Scientist: The target is the sulfurtransferase complex subunit TusC, from Gammaproteobacteria.

Its sequence is: MKTLTFLARSAPYGSSKAKALLDMVLSAAVFEQKIQYIFLDDGVYQLLAGQDPSSLAAKNVSAALPALELYGVDQVFLDLASLQARGLSTDQLLIPVTTCNAADISKMLAASDMVFSL

The starting minibinder is: SANAASETRSERVAREAASSLRREAEAEPGEEAAENLREIADQVDAIADQMASSSLSDEQKRKLVLKVLKRVAKKVKKEKHKKLIEQFIELVEN

Structure prediction before any mutation:
Amino acid sequence: MKTLTFLARSAPYGSSKAKALLDMVLSAAVFEQKIQYIFLDDGVYQLLAGQDPSSLAAKNVSAALPALELYGVDQVFLDLASLQARGLSTDQLLIPVTTCNAADISKMLAASDMVFSL
Amino acid sequence: SANAASETRSERVAREAASSLRREAEAEPGEEAAENLREIADQVDAIADQMASSSLSDEQKRKLVLKVLKRVAKKVKKEKHKKLIEQFIELVEN
Repeated sequence: MKTLTFLARSAPYGSSKAKALLDMVLSAAVFEQKIQYIFLDDGVYQLLAGQDPSSLAAKNVSAALPALELYGVDQVFLDLASLQARGLSTDQLLIPVTTCNAADISKMLAASDMVFSL
Repeated sequence: SANAASETRSERVAREAASSLRREAEAEPGEEAAENLREIADQVDAIADQMASSSLSDEQKRKLVLKVLKRVAKKVKKEKHKKLIEQFIELVEN
């Protein structure tokens, strides 16, 4: 069993990067790998509740994130600095997350067998 | 773009499972229990939507649907609902 870390850095709109990373997470989930899904930078916008998605890709991401438990993805982290820099709080999010700081993220990356960043 | 393949059998089974859970929710006398079934159904449908737009192979979709349905069977609270989901699991396996 490998530890795979996915860094979600992109907003859910304006590009397909959020959807592409989610597709990679789904593929990893098929193979029973340990998945760490970390939201940072503009990626924190993927987790906002109450959004009206402007594209099919954004709709797929916002609808799929609440279902991560059924995929077997239980470790969902969010960079607190990224959230605070954007004036957001955890009570605005679609799902509960574990907040982390730069040191936490660095430690998780160092322990990972593979890291994917989009 | 719009040239996606037809819905796979595994996707169809997942959607039928979600539809069946919603019918059970309509028959459920307790609102909390009905809402739980509707929430699970919504999550299953969202997963089916994600698979439909993904690059996963038919076999990868099959494995994912089996994993999802097995987790659904553990989340539903009544034995009749667990048995309902187990019927869908068998459809995917066969």

Colleague: Every structure and change in binding here is predicted, not measured.

Scientist: What is the net effect of giving the starting binder I47V and Q50L?

Colleague: A net gain in predicted binding, making this the running best. On helix 2, the smaller V47 keeps target Y71 but lets go of A67 and L70. Position 50 trades a hydrogen bond to target D23 for broader packing, adding K19, L26, A64 and Y71 to L22. Leucine probably suits this largely nonpolar patch, though neither substitution is isolated.

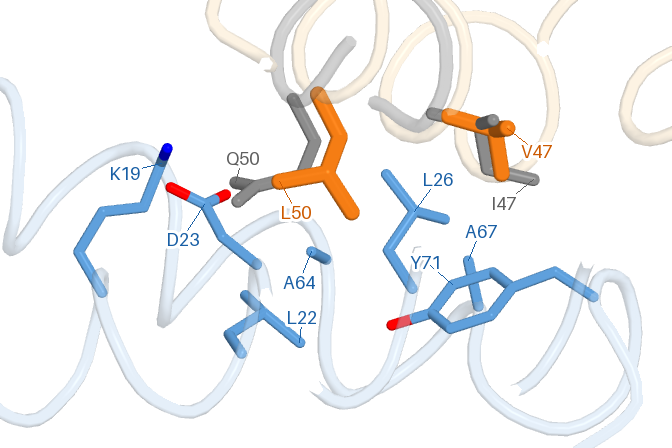
Q50L and I47V, with old side chains gray, new ones orange and target residues blue, including L22, D23, L26 and Y71. In every panel, a dashed line is a polar contact in that particular model; the discussion ignores those that don't recur across predictions.

Scientist: Do Q43E and V68A make the running best less effective?

Colleague: Yes, far less, by prediction. On helix 2, position 43 loses its hydrogen bond to the backbone of target P66 and only grazes that region. On helix 3, A68 reaches target L70 but no longer Y71. Either loss could contribute.

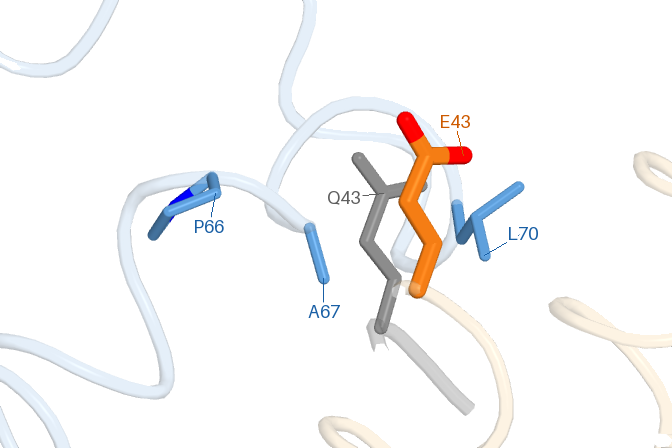
Q43E beside target P66, A67 and L70.

Scientist: What follows from L56Y with K67R?

Colleague: Decline, predicted to be large. The binder's loop residue L56 lies against target L26, S27 and V30, while K67 on helix 3 bonds to the target's A29 backbone and E32 side chain. The bulkier replacements may not fit, but this candidate cannot be placed reliably, so there are no new contacts to explain it.

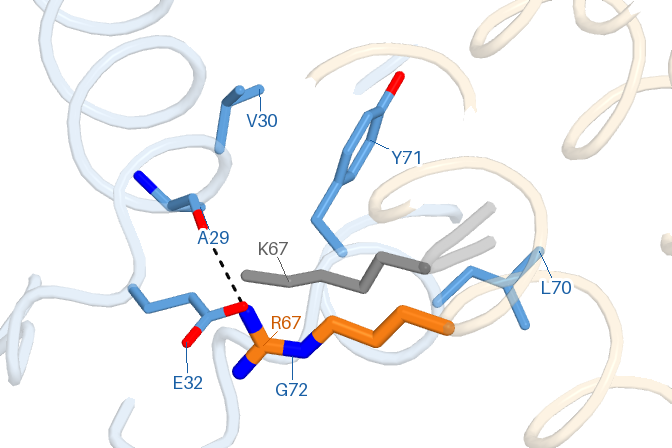
K67R with target A29, V30, E32 and Y71.

Scientist: What is the net effect of L50E and R71L?

Colleague: A large predicted loss. E50 gains a salt bridge to target K19, but brings negative charge close to D23. On helix 3, leucine at 71 keeps target L70 but forfeits arginine's salt bridge to D74 and hydrogen bond to the E69 backbone. Both repulsion and lost polar bonds are plausible costs.

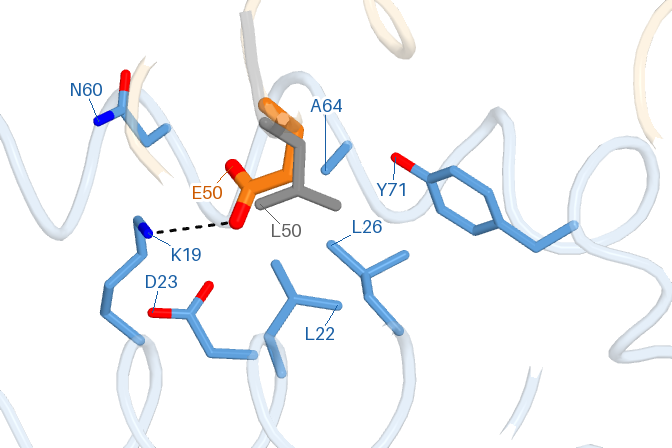
L50E among target K19, L22, D23 and L26.

Scientist: Does L64I render the binder less effective?

Colleague: No, it is predicted to be more effective, and joins I47V and Q50L in the running best. This helix 3 position keeps target L26 and V30 and exchanges Y71 for A29. Binder L50 also loses touch with target Y71. Isoleucine branches nearer the backbone, and that shape may sit better against the target helix.

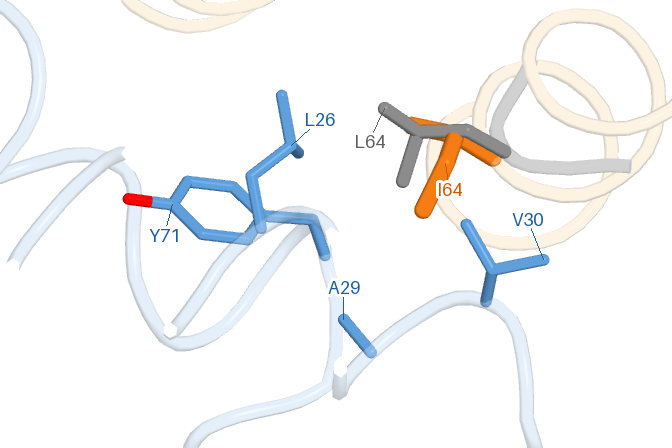
L64I with target L26, A29, V30 and Y71.

Scientist: Briefly, what is the consequence of Q43E alone?

Colleague: Essentially none is predicted, so Q43 stays. Glutamate loses the hydrogen bond to the backbone of target P66 but still rests against P66 and A67. That bond appears dispensable here.

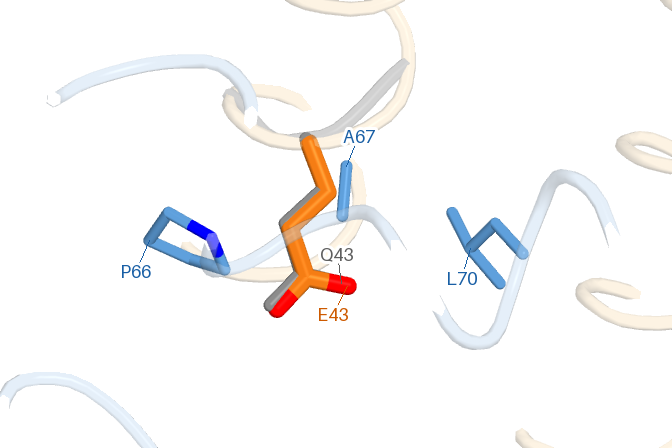
Q43E near target P66, A67 and L70.

Scientist: On balance, what does L50F do?

Colleague: It brings a large loss in predicted binding. Leucine meets target K19, L22 and L26, whereas phenylalanine meets D23, L26 and Y71. Nearby, binder S53 loses its hydrogen bond to target K19, and binder L56 loses target L26. The rigid ring seems too bulky to fit without disturbing its neighbours.

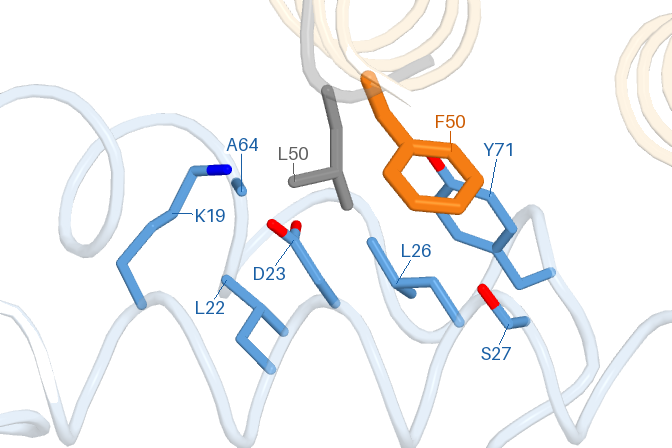
L50F among target K19, L22, D23, L26 and Y71.

Scientist: Is the binder less effective with V68A alone?

Colleague: Yes, it is predicted to bind less well. Alanine keeps target L70, even adding a hydrogen bond between backbones, but loses Y71. Binder V47 also shifts from target Y71 to L70. Valine's extra methyl groups probably help seat both helices around the tyrosine.

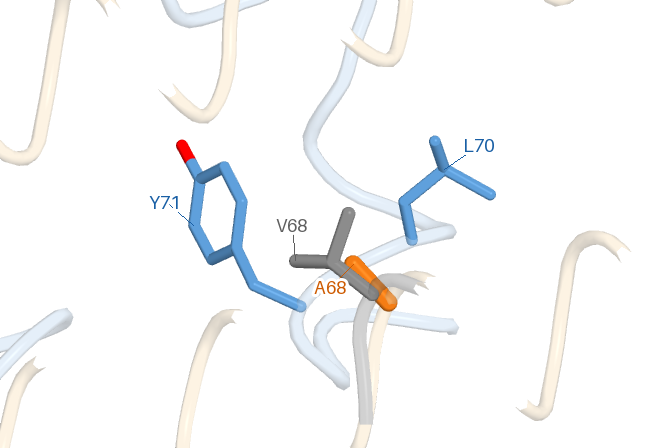
V68A beside target L70 and Y71.

Scientist: How would you sum up A2P with V68A?

Colleague: A predicted decline. Binder position 2 is in a loop, with no lasting target contact as either residue. A68 again loses target Y71, and the surrounding shifts match those of V68A alone, so that substitution is the likely cause.

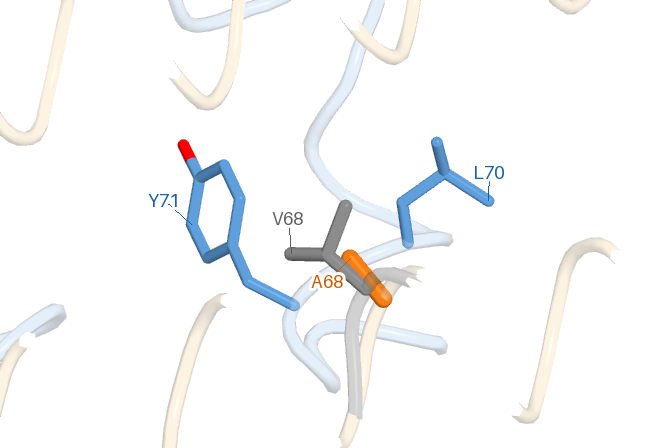
V68A with target L70 and Y71.

Scientist: What is the net effect of Q43E and V68A, now that the running best carries I64?

Colleague: A large net loss in computed binding. E43 leaves target P66 and A67 for L70, A68 loses target Y71, and binder L50 and S53 both lose target K19. The pair fares worse than either substitution alone, suggesting that glutamate is tolerated only while valine supports the interface.

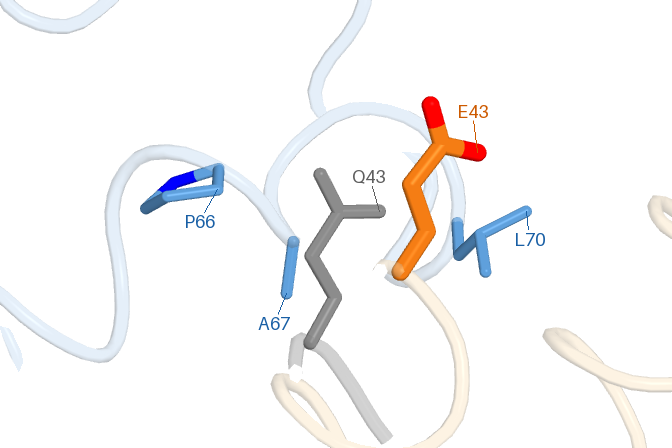
Q43E alongside target P66, A67 and L70.

Scientist: Do Q43E and Q60E weaken binding?

Colleague: No, this candidate is predicted to be about equally effective, and the running best stands. E43 retains target P66 and A67 without the hydrogen bond. On helix 3, E60 touches target V30 as glutamine does, presumably because the two have similar shapes.

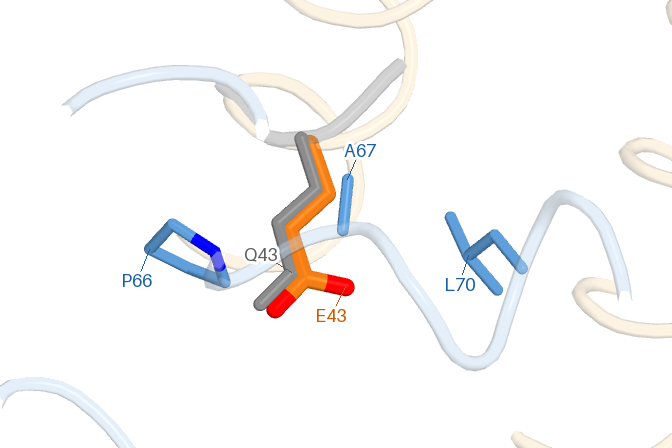
Q43E and target P66, A67 and L70.

Scientist: And Q43F?

Colleague: Decline, and a steep one in the prediction. Glutamine lies against target P66 and A67, bonding to the P66 backbone. With phenylalanine, no dependable bound arrangement emerges. Since glutamate does without that bond, the ring's bulk or lack of polarity is the likelier problem, but no contacts confirm it.

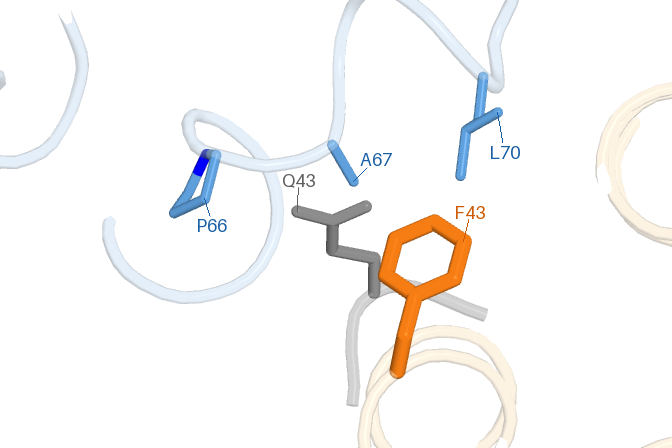
Q43F with target P66, A67 and L70.

Scientist: What is the net result of S53T with V68A?

Colleague: A predicted loss. On helix 2, serine's hydrogen bond to target K19 gives way to threonine's faint contact with K19 and N60. A68 again loses target Y71. V68A alone gives a comparable setback, so there is no clear added cost from threonine.

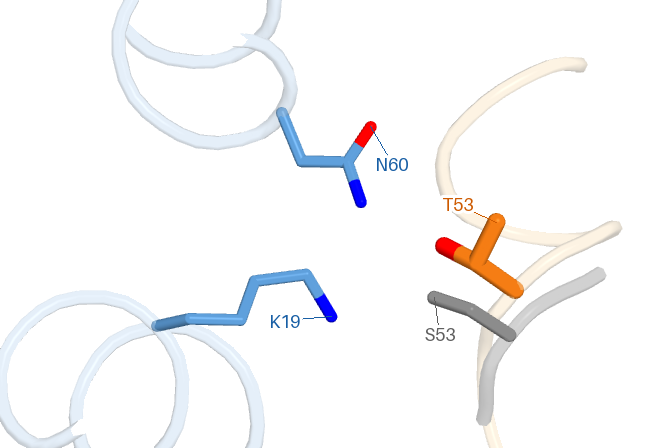
S53T beside target K19 and N60.

Scientist: Do E28D and Q43E make the binder less effective?

Colleague: No, modelled binding is about the same, and neither is kept. Binder position 28 lies in a loop and makes no consistent target contact before or after. E43 again preserves the packing against target P66 and A67 while dropping the hydrogen bond.

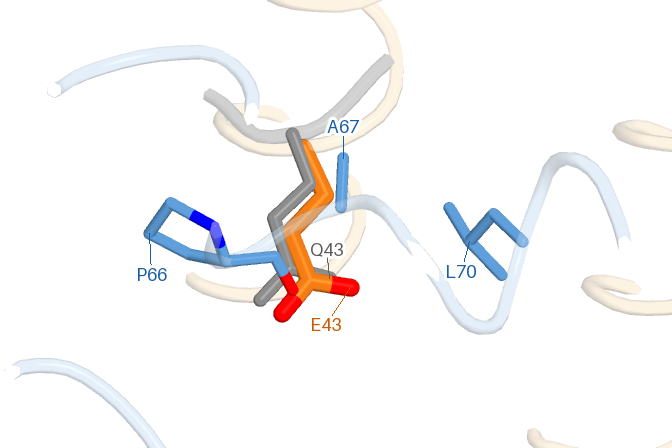
Q43E next to target P66, A67 and L70.

Scientist: In short, what is the consequence of V72A?

Colleague: None to speak of in the prediction, so V72 stays. This helix 3 valine touches target L70, which alanine hardly reaches. Binder Q43 picks up a contact with that same leucine, which may compensate, or the valine may simply contribute little.

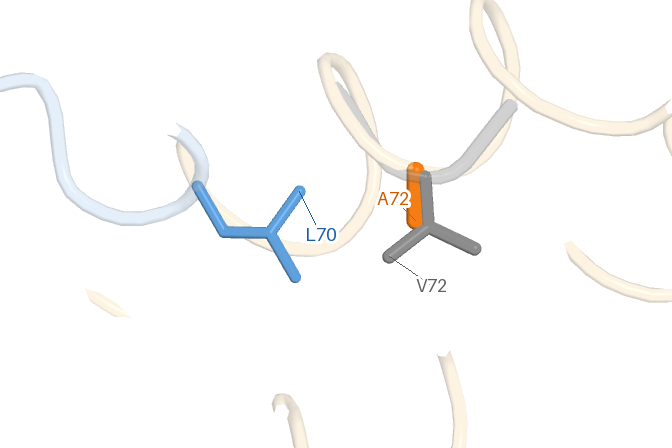
V72A beside target L70.

Scientist: What net effect does A2P have by itself?

Colleague: No appreciable effect is predicted, and it is not carried forward. Neither alanine nor proline in this loop engages the target steadily, which supports attributing the earlier paired decline to V68A.

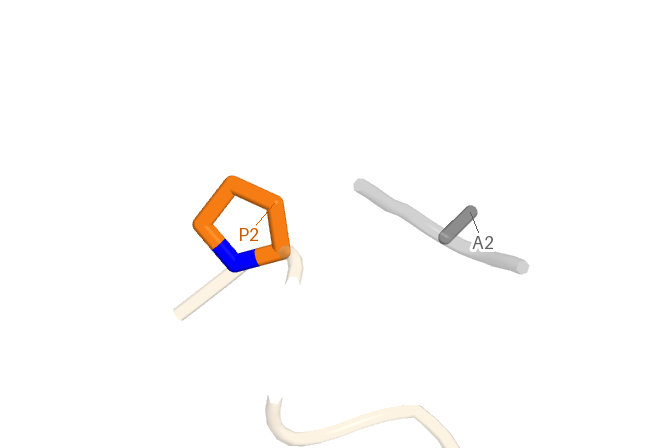
A2P, with the old binder laid onto the new pose and no target residue close enough to draw.

Scientist: Do D49Y and S53A leave the binder less effective?

Colleague: Yes, predicted binding is much weaker. On helix 2, D49 has no regular partner, while Y49 leans on target N60 and hydrogen bonds to it. However, A53 lacks the hydroxyl that bonds to target K19, and binder L50 loses that lysine too. The new contact may come at the expense of the existing fit, though the two substitutions cannot be separated.

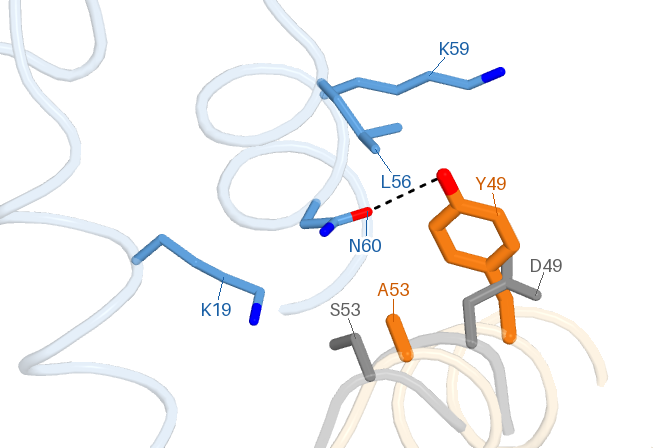
D49Y and S53A with target K19, K59 and N60.

Scientist: Give me a word for L50A.

Colleague: Decline, computed to be large. Alanine gives up leucine's contacts with target K19, L22 and L26 and only brushes A64 and Y71. Binder L56 also loses target V30, and binder I64 loses target A29. A lone methyl group probably leaves this patch underfilled.

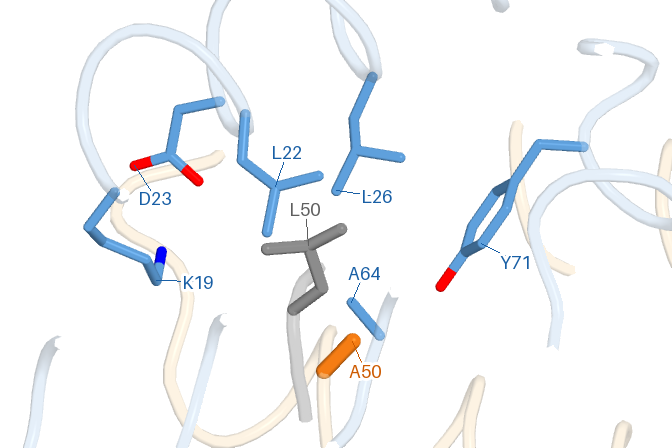
L50A among target K19, L22, L26, A64 and Y71.

Scientist: Which candidate is best overall?

Colleague: The one carrying I47V, Q50L and L64I. It is predicted to bind far better than the start, and its interface is modelled with confidence.

Its sequence is: SANAASETRSERVAREAASSLRREAEAEPGEEAAENLREIADQVDAVADLMASSSLSDEQKRKIVLKVLKRVAKKVKKEKHKKLIEQFIELVEN

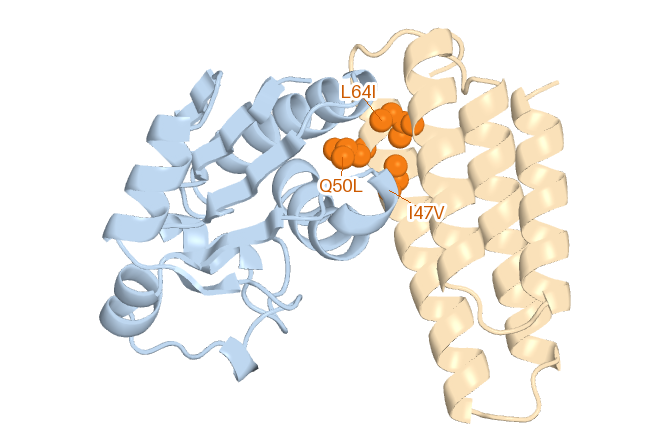
The whole final complex, with the target pale blue, the binder pale orange and the I47V, Q50L and L64I side chains as orange spheres.

Scientist: So what does this target want from a binder?

Colleague: The predictions favor medium-sized aliphatic side chains on helices 2 and 3, covering the target's L22, L26, A29, V30, L70 and Y71. In the binder, that means leucine at 50, where both alanine and phenylalanine fare far worse, isoleucine over leucine at 64, and valine over alanine at 68. Valine at 47 belongs to this surface, though its own contribution is unknown.

Around that core, they favor keeping binder L56 against target L26, S27 and V30, along with the polar links from binder S53 to target K19, binder K67 to the target's A29 backbone, and binder R71 to target E69 and D74. The evidence for these comes only from paired substitutions, and the salt bridge from binder K75 to target E69 is untested.

Binder positions 2, 28, 60 and 72 tolerate the substitutions tried. The things to avoid are phenylalanine at 43 or 50, alanine at 50 or 68, and probably negative charge beside target D23. Glutamine is the safer choice at 43, because glutamate, harmless alone, deepens the predicted loss when V68 is trimmed.